# Antibody Fv against a LysR-family transcriptional regulator from *Faecalitalea cylindroides*

The target was a LysR-family transcriptional regulator from *Faecalitalea cylindroides*, a class of proteins that bind DNA to control genes. The chain shown may be only one domain of it. The binder was an antibody Fv, one heavy-chain and one light-chain variable domain. Every structure and every effect on binding here was computed by a structure prediction model that scored the interface; none was measured. Residues are numbered sequentially along each chain.

Target sequence: MDIDRCRALIYAIDTGSLFAAAGKLNITTSGISKMMSTFEHDIGLKLLYRNRGGVISTKKCLDILPSIRQLVEQNEMCDK

Starting design: VH: EVQLQQSGPELVKPGASVKISCKASGYDSKYDITNWMKQSPEKSLEWIGEIDMRNGKTTDNQKFKAKATLTVDKSSSTAYMQLKSLTSEDSAVYYCARTNLFYWGQGTSVTVSS VL: DIVLTQSPASLAVSLGQRATISCRASESLLTEDFDALQWYQQKPGQPPKVLIYAADILMSGVPARFSGSGSGTDFSLNIHPVEEDDIAMYFCQQGKKLPYTFGGGTKLEIK

The predicted pose of the binder on its target:
């Protein structure tokens, strides 16, 4: 589980925007879109619906999101 | 927490203009899109338009194109809507909303009276 | 423009019973992989509050007694069991095509 993909997912959901997530991570919008698609492929779940204004969470994403948030939080504690 | 704070109520005469502000806090909103809605007392909500907070690009509902002008101040994360040539039909509550219309401002009441 | 027709315009329901609100779209709201329909609750003097997005997904913090269903052109909001706090106006909204459009609203009352 790549922690950077988890961070990108959280930020995209919290803002509703792949643009915002890409800006935060200093990568292109196409780069984060590919990152999210490969993340979804690797775990076998669709996590984001894409619409004209951004992204929204799927039901499956909402199910795992608390665990994803906790993983990122634990990683940030270790970095301190 | 995400908050959208709109400017206060406006009481104005016909023919005047008003400028309503919408400022976001609690998240990085510089990449978001700000939407504007009108709610008159006897009508449902109507979408006025949107503005991309990053580059100021707008998409307007044709119905409101001559009435409303949308702008942004990127440094303060503040969106603005100017309503021109006000008539009594423009009396309504105006809302801003962001993030797929998940976050709404508290509304700005505009009353046009002679 | 996509027209959203809500029914009924007003609904009176006993506490603990089921309330069902319909929203019909003049064209399909299906995007690539989800229906772009949201449901809102609005109480007097307050902005609309989103309850449901993508037709059937509950917003965080919204009670499970709210549910959405439907696809394409026909959608429903269900409230079961109805509680006193649910007295409000309810709106559907489509996010598929600009201009975004809203249903005419449904007033929910307790009888």
């Amino acid at each position: 589980m790549d922690i950077d993909r988890c961070r990108a997912l959280i930020y995209a959901i919290d803002t509703g925007s792949l643009f915002a997530a890409a800006g935060k991570l200093n990568i292109t919008t196409s780069g984060i879109s590919k990152m999210m698609s490969t993340f979804e492929h690797d775990i076998g779940l669709k996590l984001l619906y894409r619409n004209r204004g951004g992204v929204i969470s799927t039901k499956k994403c909402l199910d795992i999101l608390p665990s994803i948030r906790q993983l990122v939080e634990q990683n940030e504690m270790c970095d301190k | 927490e995400v908050q959208l704070q709109q400017s206060g109520p406006e009481l104005v005469k016909p023919g005047a203009s008003v400028k309503i502000s919408c400022k976001a806090s609690g998240y990085d909103s510089k990449y978001d899109i700000t939407n504007w809605m009108k709610q008159s007392p006897e009508k449902s909500l109507e979408w006025i338009g949107e503005i991309d907070m990053r580059n100021g690009k707008t998409t307007d509902n044709q119905k409101f194109k001559a009435k409303a002008t949308l702008t942004v101040d990127k440094s303060s994360s503040t969106a603005y809507m100017q309503l021109k040539s006000l008539t009594s039909e423009d009396s309504a509550v105006y809302y801003c909303a962001r993030t797929n219309l998940f976050y709404w401002g508290q509304g700005t009441s505009v009353t046009v009276s002679s | 423009d996509i027209v959203l027709t809500q029914s009924p315009a007003s609904l009176a329901v006993s506490l603990g019973q089921r309330a069902t609100i319909s929203c019909r779209a003049s064209e399909s709201l299906l995007t690539e992989d989800f229906d772009a329909l949201q449901w809102y609750q609005q109480k007097p003097g307050q902005p609309p509050k989103v309850l449901i997005y993508a037709a059937d997904i509950l917003m965080s913090g919204v009670p499970a007694r709210f549910s959405g269903s439907g696809s394409g052109t026909d959608f429903s909001l269900n409230i079961h069991p109805v509680e006193e706090d649910d007295i409000a106006m309810y709106f559907c909204q489509q996010g598929k095509k600009l201009p975004y459009t809203f249903g005419g609203g449904t007033k929910l009352e307790i009888k």

In the starting model, heavy-chain Tyr31 packed against target Phe19, Ala20 and Gly23 on a helical face, with heavy-chain Arg54 also on Phe19. Heavy-chain Glu50 formed a salt bridge with target Arg52. Heavy-chain Asn100 hydrogen-bonded to target Asn51 and to the backbone of Val55, and it shared target Ile56 with heavy-chain Phe102. On the light chain, Asp33 paired with target Lys46 and Asp56 with target Lys59, while Phe34, Tyr53, Ile57, Leu98 and Tyr100 supplied most of the packing. This design was the first incumbent.

## 1. Heavy-chain Y31P + Y103H, light-chain I57Y + L98S

Heavy-chain Tyr31 (CDR-H1) covered target Phe19, Ala20 and Gly23. Light-chain Ile57 (CDR-L2) packed on target Thr58 and Lys59, and light-chain Leu98 (CDR-L3) on target Arg52. Heavy-chain Tyr103 (CDR-H3) had no steady partner on the target.

The mutant ranked far worse, and the incumbent stayed. The model could not place it reliably, so no new contacts can be described. Proline lacks the aromatic ring that had covered the helix, which may have contributed, but the four mutations cannot be separated.

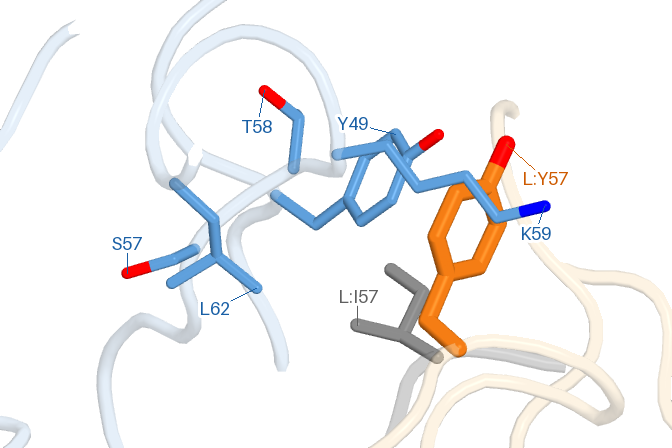
Light-chain I57Y laid onto the earlier pose, near target Thr58 and Lys59, with the old side chain in gray, the new one in orange and target residues in blue. Dashes in these pictures mark polar contacts in a single prediction; the text counts only contacts that most of the models share.

## 2. Heavy-chain Y27M + E50Y, light-chain K96L

Heavy-chain Glu50 (CDR-H2) held the salt bridge with target Arg52. Light-chain Lys96 (CDR-L3) only grazed that same arginine, and heavy-chain Tyr27 (CDR-H1) had no lasting contact.

In the prediction this mutant came out far behind, leaving the incumbent unchanged. Its binding position was too uncertain to read. E50Y removed the negative charge facing target Arg52, a plausible part of the loss.

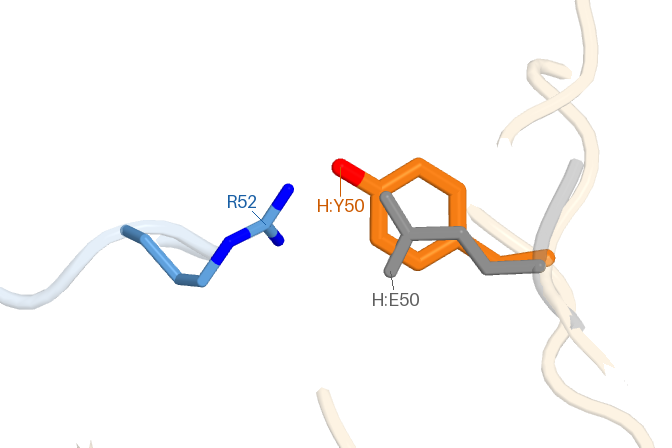
Heavy-chain E50Y laid onto the earlier pose, beside target Arg52.

## 3. Heavy-chain E50W + R54V + N100Y

All three positions touched the target. Heavy-chain Glu50 paired with target Arg52, and heavy-chain Arg54 (CDR-H2) lay against target Phe19. Heavy-chain Asn100 (CDR-H3) hydrogen-bonded to target Asn51 and the Val55 backbone while packing on Ile56.

The modelled interaction got much weaker, and the incumbent was kept. The model gave no dependable placement. Tryptophan cannot replace glutamate's charge, and tyrosine is far bulkier than asparagine; either change could have hurt, but the mutant does not show which did.

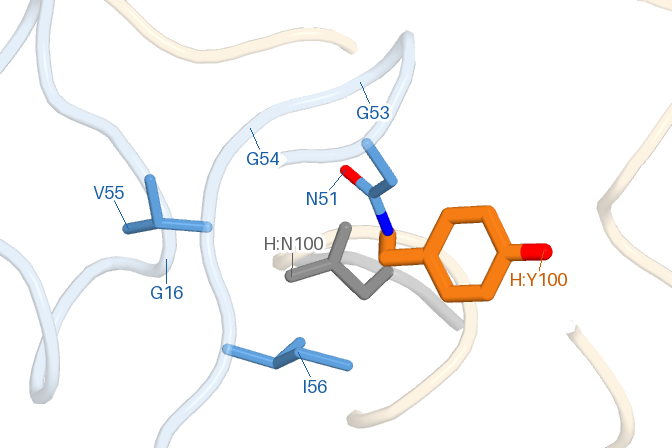
Heavy-chain N100Y laid onto the earlier pose, among target Asn51, Val55 and Ile56.

## 4. Heavy-chain Y103R, light-chain Y53V + I57R

Light-chain Tyr53, a framework residue next to CDR-L2, packed on target Ile56 and hydrogen-bonded to the backbone of Ser57. Light-chain Ile57 covered target Thr58 and Lys59. Heavy-chain Tyr103 again had no steady contact.

This mutant ranked far worse than the incumbent, which carried on. Its pose was unreliable. I57R set a positive charge near target Lys59, where repulsion would be expected, and Y53V removed a hydroxyl from a residue that had been hydrogen-bonding.

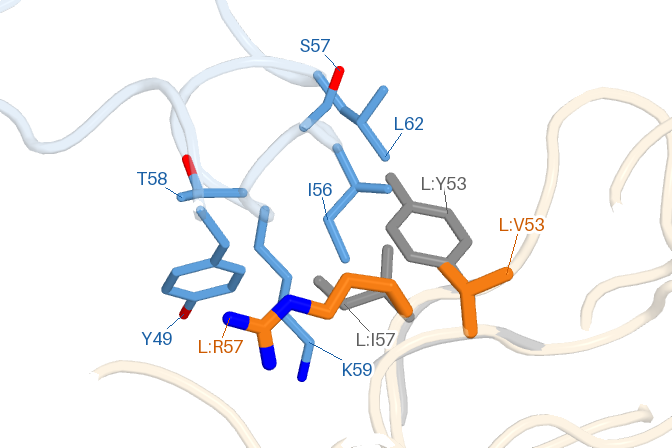
Light-chain I57R + Y53V laid onto the earlier pose, near target Ile56, Ser57, Thr58 and Lys59.

## 5. Heavy-chain N100Q, light-chain F34Y + L98V

Heavy-chain Asn100 made the hydrogen bonds to target Asn51 and the Val55 backbone. Light-chain Phe34 (CDR-L1) packed on target Tyr49, Asn51 and Ile56, and light-chain Leu98 on target Arg52.

The mutant ranked better and became the incumbent, with all three mutations carried forward. Heavy-chain Gln100 kept the bond to target Asn51, exchanged the Val55 backbone for that of Gly53, and packed on Gly53 and Ile56. Light-chain Tyr34 still packed on Tyr49 and Ile56 and gained a hydrogen bond to Asn51. Val98 stayed on Arg52, to which light-chain Tyr100 now hydrogen-bonded, while light-chain Ala54 lost its packing on Tyr49. The added polar contacts probably helped, though no single mutation can claim the gain.

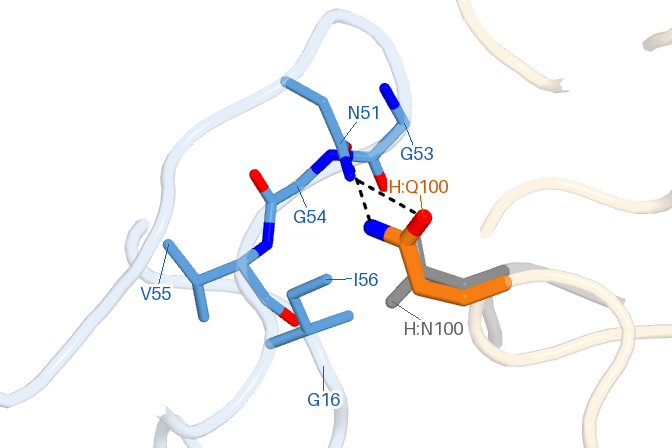
Heavy-chain N100Q among target Asn51, Gly53, Val55 and Ile56.

## 6. Heavy-chain I33M + E50R, light-chain I57G + Y100K

Heavy-chain Glu50 was still paired with target Arg52, which light-chain Tyr100 (CDR-L3) both packed on and hydrogen-bonded to. Light-chain Ile57 covered target Thr58 and Lys59. Heavy-chain Ile33 (CDR-H1) made only marginal contact with target Arg52 and Gly53.

The mutant came out far behind in the prediction, so the incumbent held. No trustworthy pose emerged. E50R and Y100K both brought positive charge toward target Arg52, and like charges repel, which is a likely contributor.

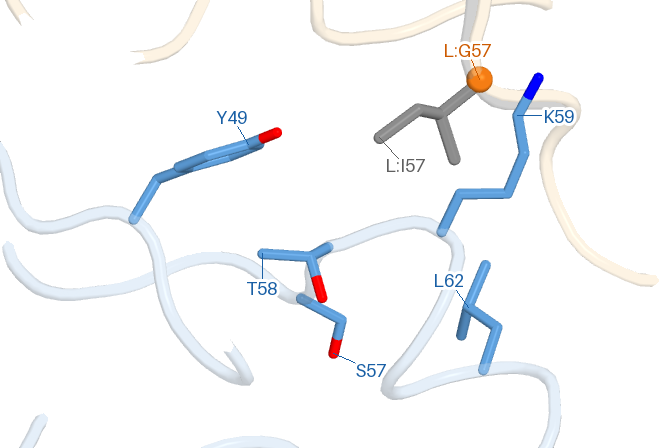
Light-chain I57G laid onto the earlier pose, near target Thr58 and Lys59.

## 7. Heavy-chain Y31K + T59D, light-chain I57T

Heavy-chain Tyr31 packed on target Phe19 and Ala20. Heavy-chain Thr59 (CDR-H2) hydrogen-bonded to target Arg52, and light-chain Ile57 packed on target Thr58 and Lys59.

The modelled interaction became far weaker, and the incumbent remained. This time the new contacts could be read. Heavy-chain Asp59 did form a salt bridge with target Arg52, but Lys31 just brushed Ala20, light-chain Thr57 just brushed Leu62, and heavy-chain Gln100 lost its packing on Ile56. One added ion pair apparently did not make up for the lost nonpolar packing.

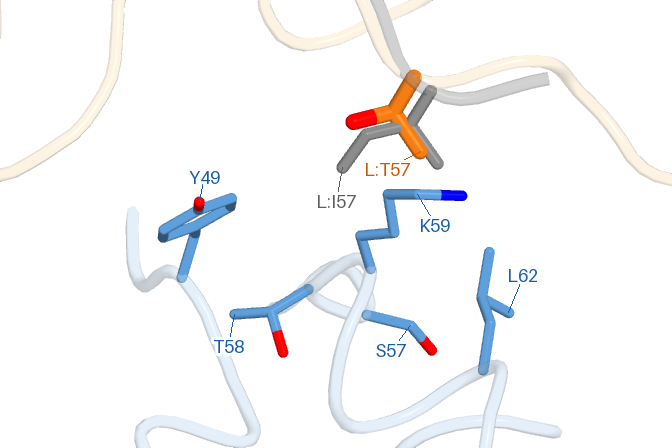
Light-chain I57T near target Thr58, Lys59 and Leu62.

## 8. Heavy-chain Y31T + R54L, light-chain D33W + Y100I

Heavy-chain Tyr31 sat on target Phe19 and Ala20, with heavy-chain Arg54 now touching Phe19 only lightly. Light-chain Asp33 (CDR-L1) held its salt bridge with target Lys46 and packed on Tyr49. Light-chain Tyr100 packed on and hydrogen-bonded to target Arg52.

Ranked against the incumbent, the mutant was far worse and was dropped. The predicted placement was again unclear. D33W removed the charge that had matched target Lys46, which may explain some of the drop.

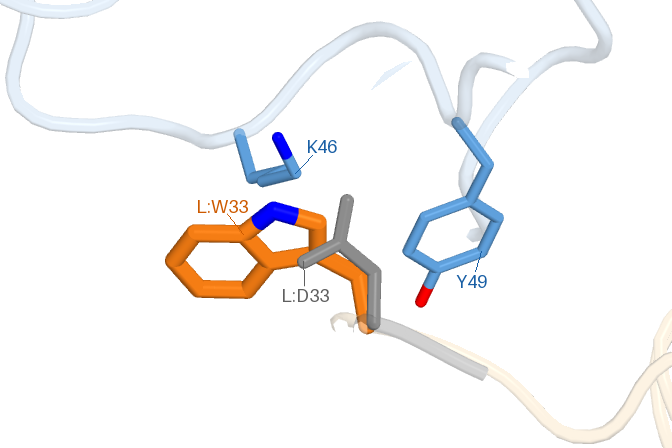
Light-chain D33W laid onto the earlier pose, beside target Lys46 and Tyr49.

## 9. Heavy-chain Y27F + D28A, light-chain T31D + E32K

None of these four residues, two in CDR-H1 and two in CDR-L1, had a steady contact with the target.

The mutant ranked better, and it replaced the incumbent with all four mutations. Heavy-chain Phe27 packed on target Tyr11, Asp14, Thr15 and Lys24, and heavy-chain Ala28 on Thr15. Light-chain Asp31 and Lys32 came only marginally near Asn51 and Arg50. Heavy-chain Gln100 moved its backbone-directed hydrogen bond from target Gly53 back to Val55. The new nonpolar packing by CDR-H1 is the likeliest source of the gain, although the mutations were not tested apart.

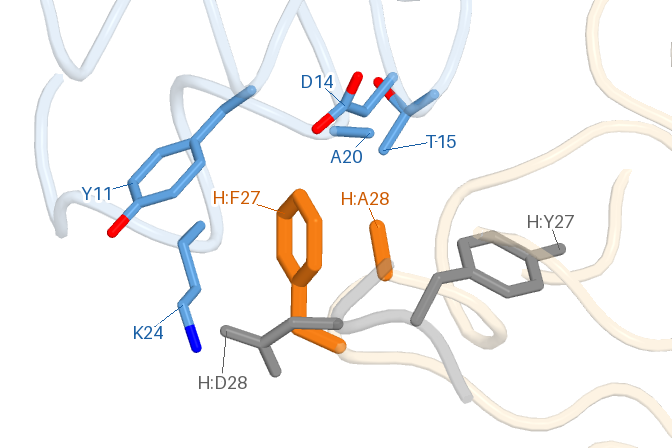
Heavy-chain Y27F + D28A, with the old binder laid onto the new pose, near target Tyr11, Asp14, Thr15 and Lys24.

## 10. Light-chain D31S + Y34S + Y53T

Light-chain Tyr34 packed on target Tyr49, Asn51 and Ile56 and hydrogen-bonded to Asn51. Light-chain Tyr53 packed on target Ile56, Ser57 and Leu62 and hydrogen-bonded to the Ser57 backbone. Light-chain Asp31 made slight contact with target Asn51.

This mutant fell far behind in the prediction, and the incumbent was retained. The model was unsure where it bound. Two aromatic rings had been replaced by small polar side chains, so lost packing is a reasonable explanation.

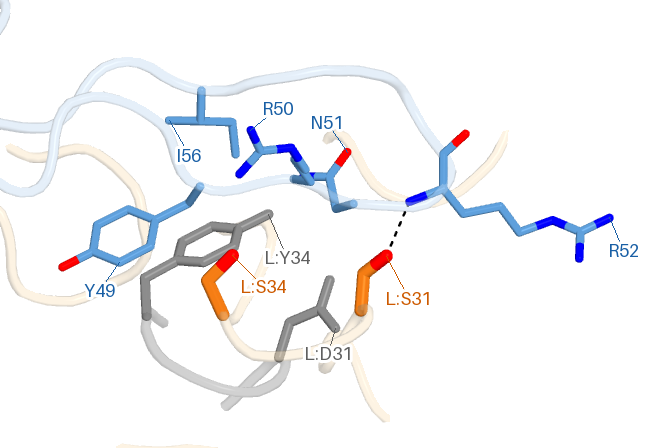
Light-chain Y34S + D31S near target Tyr49, Asn51 and Ile56.

## 11. Heavy-chain K30E + T34I + T99H

Heavy-chain Thr99 (CDR-H3) packed on target Thr15. Heavy-chain Lys30 and Thr34 (both CDR-H1) had no steady contact.

The modelled interaction got stronger, and the mutant became the incumbent with all three mutations. Heavy-chain Glu30 formed a salt bridge with target Lys24, while His99 packed on Thr15 and Gly16. Ile34 still touched nothing steadily. Heavy-chain Ala28 and Tyr31 now also packed on Lys24, and light-chain Lys32 hydrogen-bonded to the Arg50 backbone. Placing a negative charge opposite Lys24 probably helped, but the shares of the three mutations are unknown.

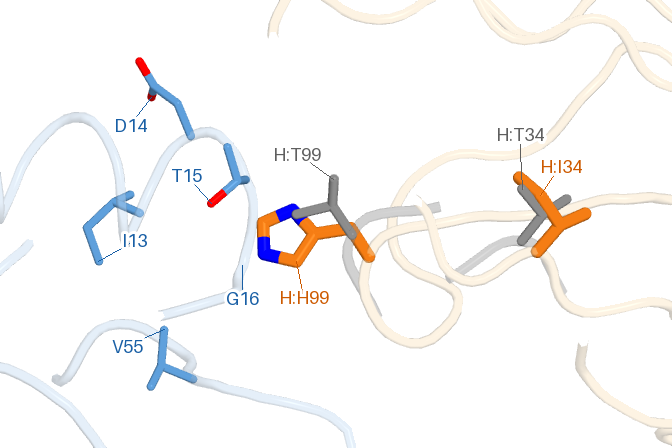
Heavy-chain T99H + T34I near target Thr15 and Gly16.

## 12. Light-chain D33E + Y53M + D56Y

Light-chain Asp33 paired with target Lys46 and packed on Lys46 and Tyr49. Light-chain Tyr53 packed on target Ile56, Ser57 and Leu62, with a hydrogen bond to the Ser57 backbone. Light-chain Asp56 (CDR-L2) now had only a weak contact with target Lys59.

The mutant ranked worse, and the incumbent stayed in place. Glu33 kept the salt bridge but packed only on Tyr49. Met53 kept the packing yet lost the hydrogen bond, as expected for a side chain without a hydroxyl. Tyr56 lightly touched Tyr49 and Lys59. Heavy-chain Thr59 gained a hydrogen bond to Arg52, while light-chain Lys32 lost its bond to the Arg50 backbone.

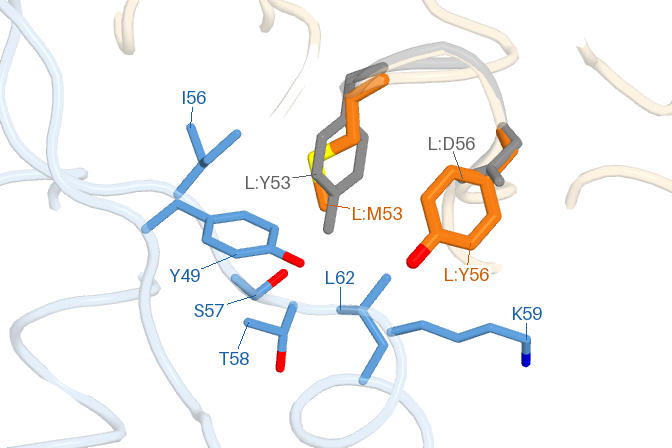
Light-chain Y53M + D56Y near target Ile56, Ser57, Lys59 and Leu62.

## 13. Heavy-chain A28V, light-chain Y34D + L58G

Heavy-chain Ala28 packed on target Lys24. Light-chain Tyr34 packed on target Tyr49, Asn51 and Ile56 and hydrogen-bonded to Asn51. Light-chain Leu58 (CDR-L2) had slight contact with target Leu62.

Compared with the incumbent, which was kept, this mutant ranked far worse. No clear pose was predicted. Y34D exchanged an aromatic ring for a small charged group beside nonpolar Ile56, a likely though unisolated cause.

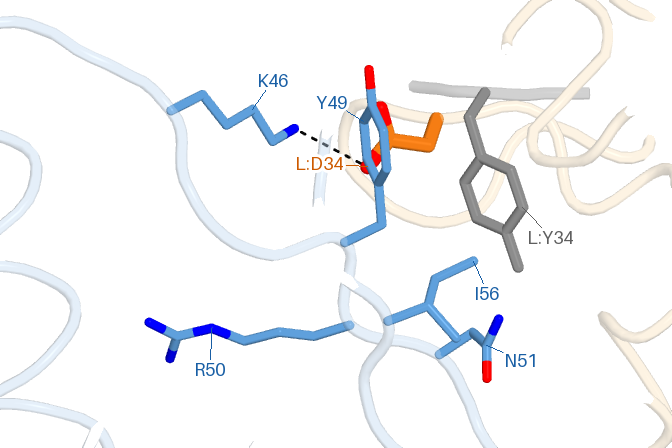
Light-chain Y34D near target Tyr49, Asn51 and Ile56.

## 14. Heavy-chain Y31L + E50Q + H99L, light-chain Y100Q

Heavy-chain Tyr31 packed on target Phe19, Ala20, Gly23 and Lys24, and heavy-chain His99 on Thr15 and Gly16. Target Arg52 was held by the heavy-chain Glu50 salt bridge and by light-chain Tyr100.

The mutant came out behind, and the incumbent was unchanged. Heavy-chain Leu31 and Leu99 had no steady contacts, and heavy-chain Gln50 and light-chain Gln100 barely reached Arg52. Heavy-chain Phe27 lost its packing on Tyr11, Thr15 and Lys24. New contacts from heavy-chain Ala28 and Ser29 to Asp14, Lys24 and Thr15 did not compensate. Losing both the aromatic rings and the charge at Glu50 fits the weaker prediction.

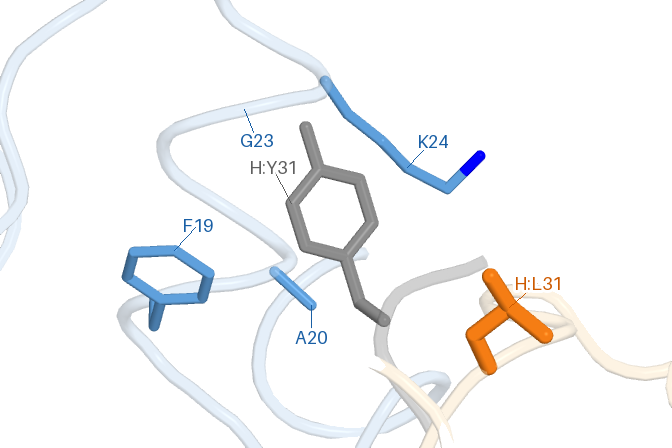
Heavy-chain Y31L near target Phe19, Ala20, Gly23 and Lys24.

## 15. Heavy-chain R98G, light-chain D31N + I57L

Light-chain Ile57 packed on target Thr58 and Lys59. Heavy-chain Arg98 (CDR-H3) made faint contact with target Asp14 and Thr15, as did light-chain Asp31 with Asn51.

The mutant ranked worse, and the incumbent stood. Light-chain Leu57 preserved both packing contacts and Asn31 its faint one. Heavy-chain Gly98 touched nothing steadily, and light-chain Lys32 lost its hydrogen bond to the Arg50 backbone. These small losses may have mattered, but the contacts do not fully explain the result.

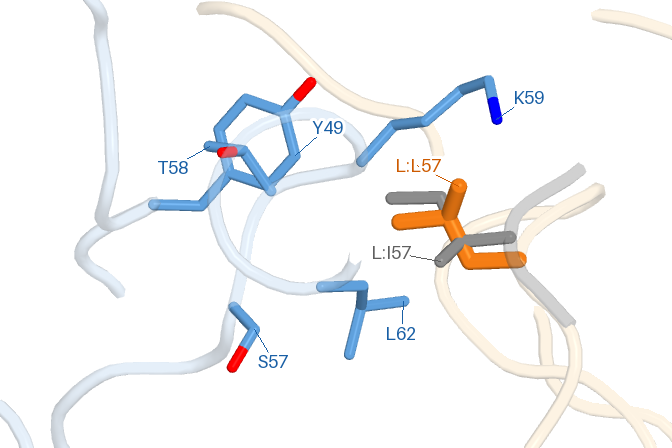
Light-chain I57L near target Thr58 and Lys59.

## Final design

The best design overall was the mutant from section 11, which ranked far better than the starting design. It carried heavy-chain Y27F + D28A + K30E + T34I + T99H + N100Q and light-chain T31D + E32K + F34Y + L98V.

Final design: VH: EVQLQQSGPELVKPGASVKISCKASGFASEYDIINWMKQSPEKSLEWIGEIDMRNGKTTDNQKFKAKATLTVDKSSSTAYMQLKSLTSEDSAVYYCARHQLFYWGQGTSVTVSS VL: DIVLTQSPASLAVSLGQRATISCRASESLLDKDYDALQWYQQKPGQPPKVLIYAADILMSGVPARFSGSGSGTDFSLNIHPVEEDDIAMYFCQQGKKVPYTFGGGTKLEIK

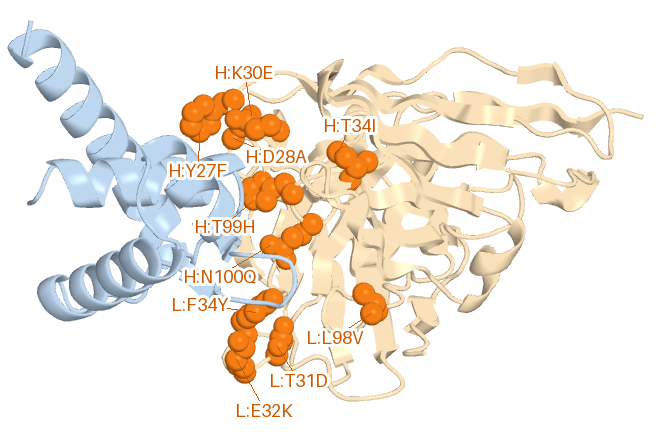
The whole final complex, with the target in pale blue, the binder in pale orange and the side chains that differ from the start as orange spheres.

## What this target wants from a binder

The predictions favored a binder that combined aromatic packing with well-placed charges. On the helical face, heavy-chain position 31 favored tyrosine against target Phe19, Ala20, Gly23 and Lys24; proline, lysine, threonine and leucine all appeared in mutants that lost ground. Nearby, phenylalanine at heavy-chain 27 and glutamate at 30 suited the surface around Lys24, and histidine at 99 suited Thr15 and Gly16, though each arrived with other mutations.

Target Arg52 favored heavy-chain Glu50 and light-chain Tyr100. Every replacement tried at either position came in a weaker mutant, and adding positive charge there looks especially unwise. Light-chain Asp33 was the favored partner for target Lys46; even glutamate, which kept the salt bridge, belonged to a mutant that ranked worse.

In the center, heavy-chain Gln100 and light-chain Tyr34 joined hydrogen bonding to target Asn51 with packing on or near Ile56. Light-chain Tyr53 was best left as tyrosine, since it both packed and bonded to the Ser57 backbone. Light-chain 57 favored a nonpolar, branched side chain over Thr58 and Lys59. Isoleucine was never bettered, although leucine kept the same contacts, so its case is less certain.

The changes to avoid were small, polar or mismatched charged side chains where aromatic residues packed, and the loss of negative charge opposite Arg52 or Lys46. Because mutations were always tested in groups, these are predicted preferences of the site, not proven effects of single residues.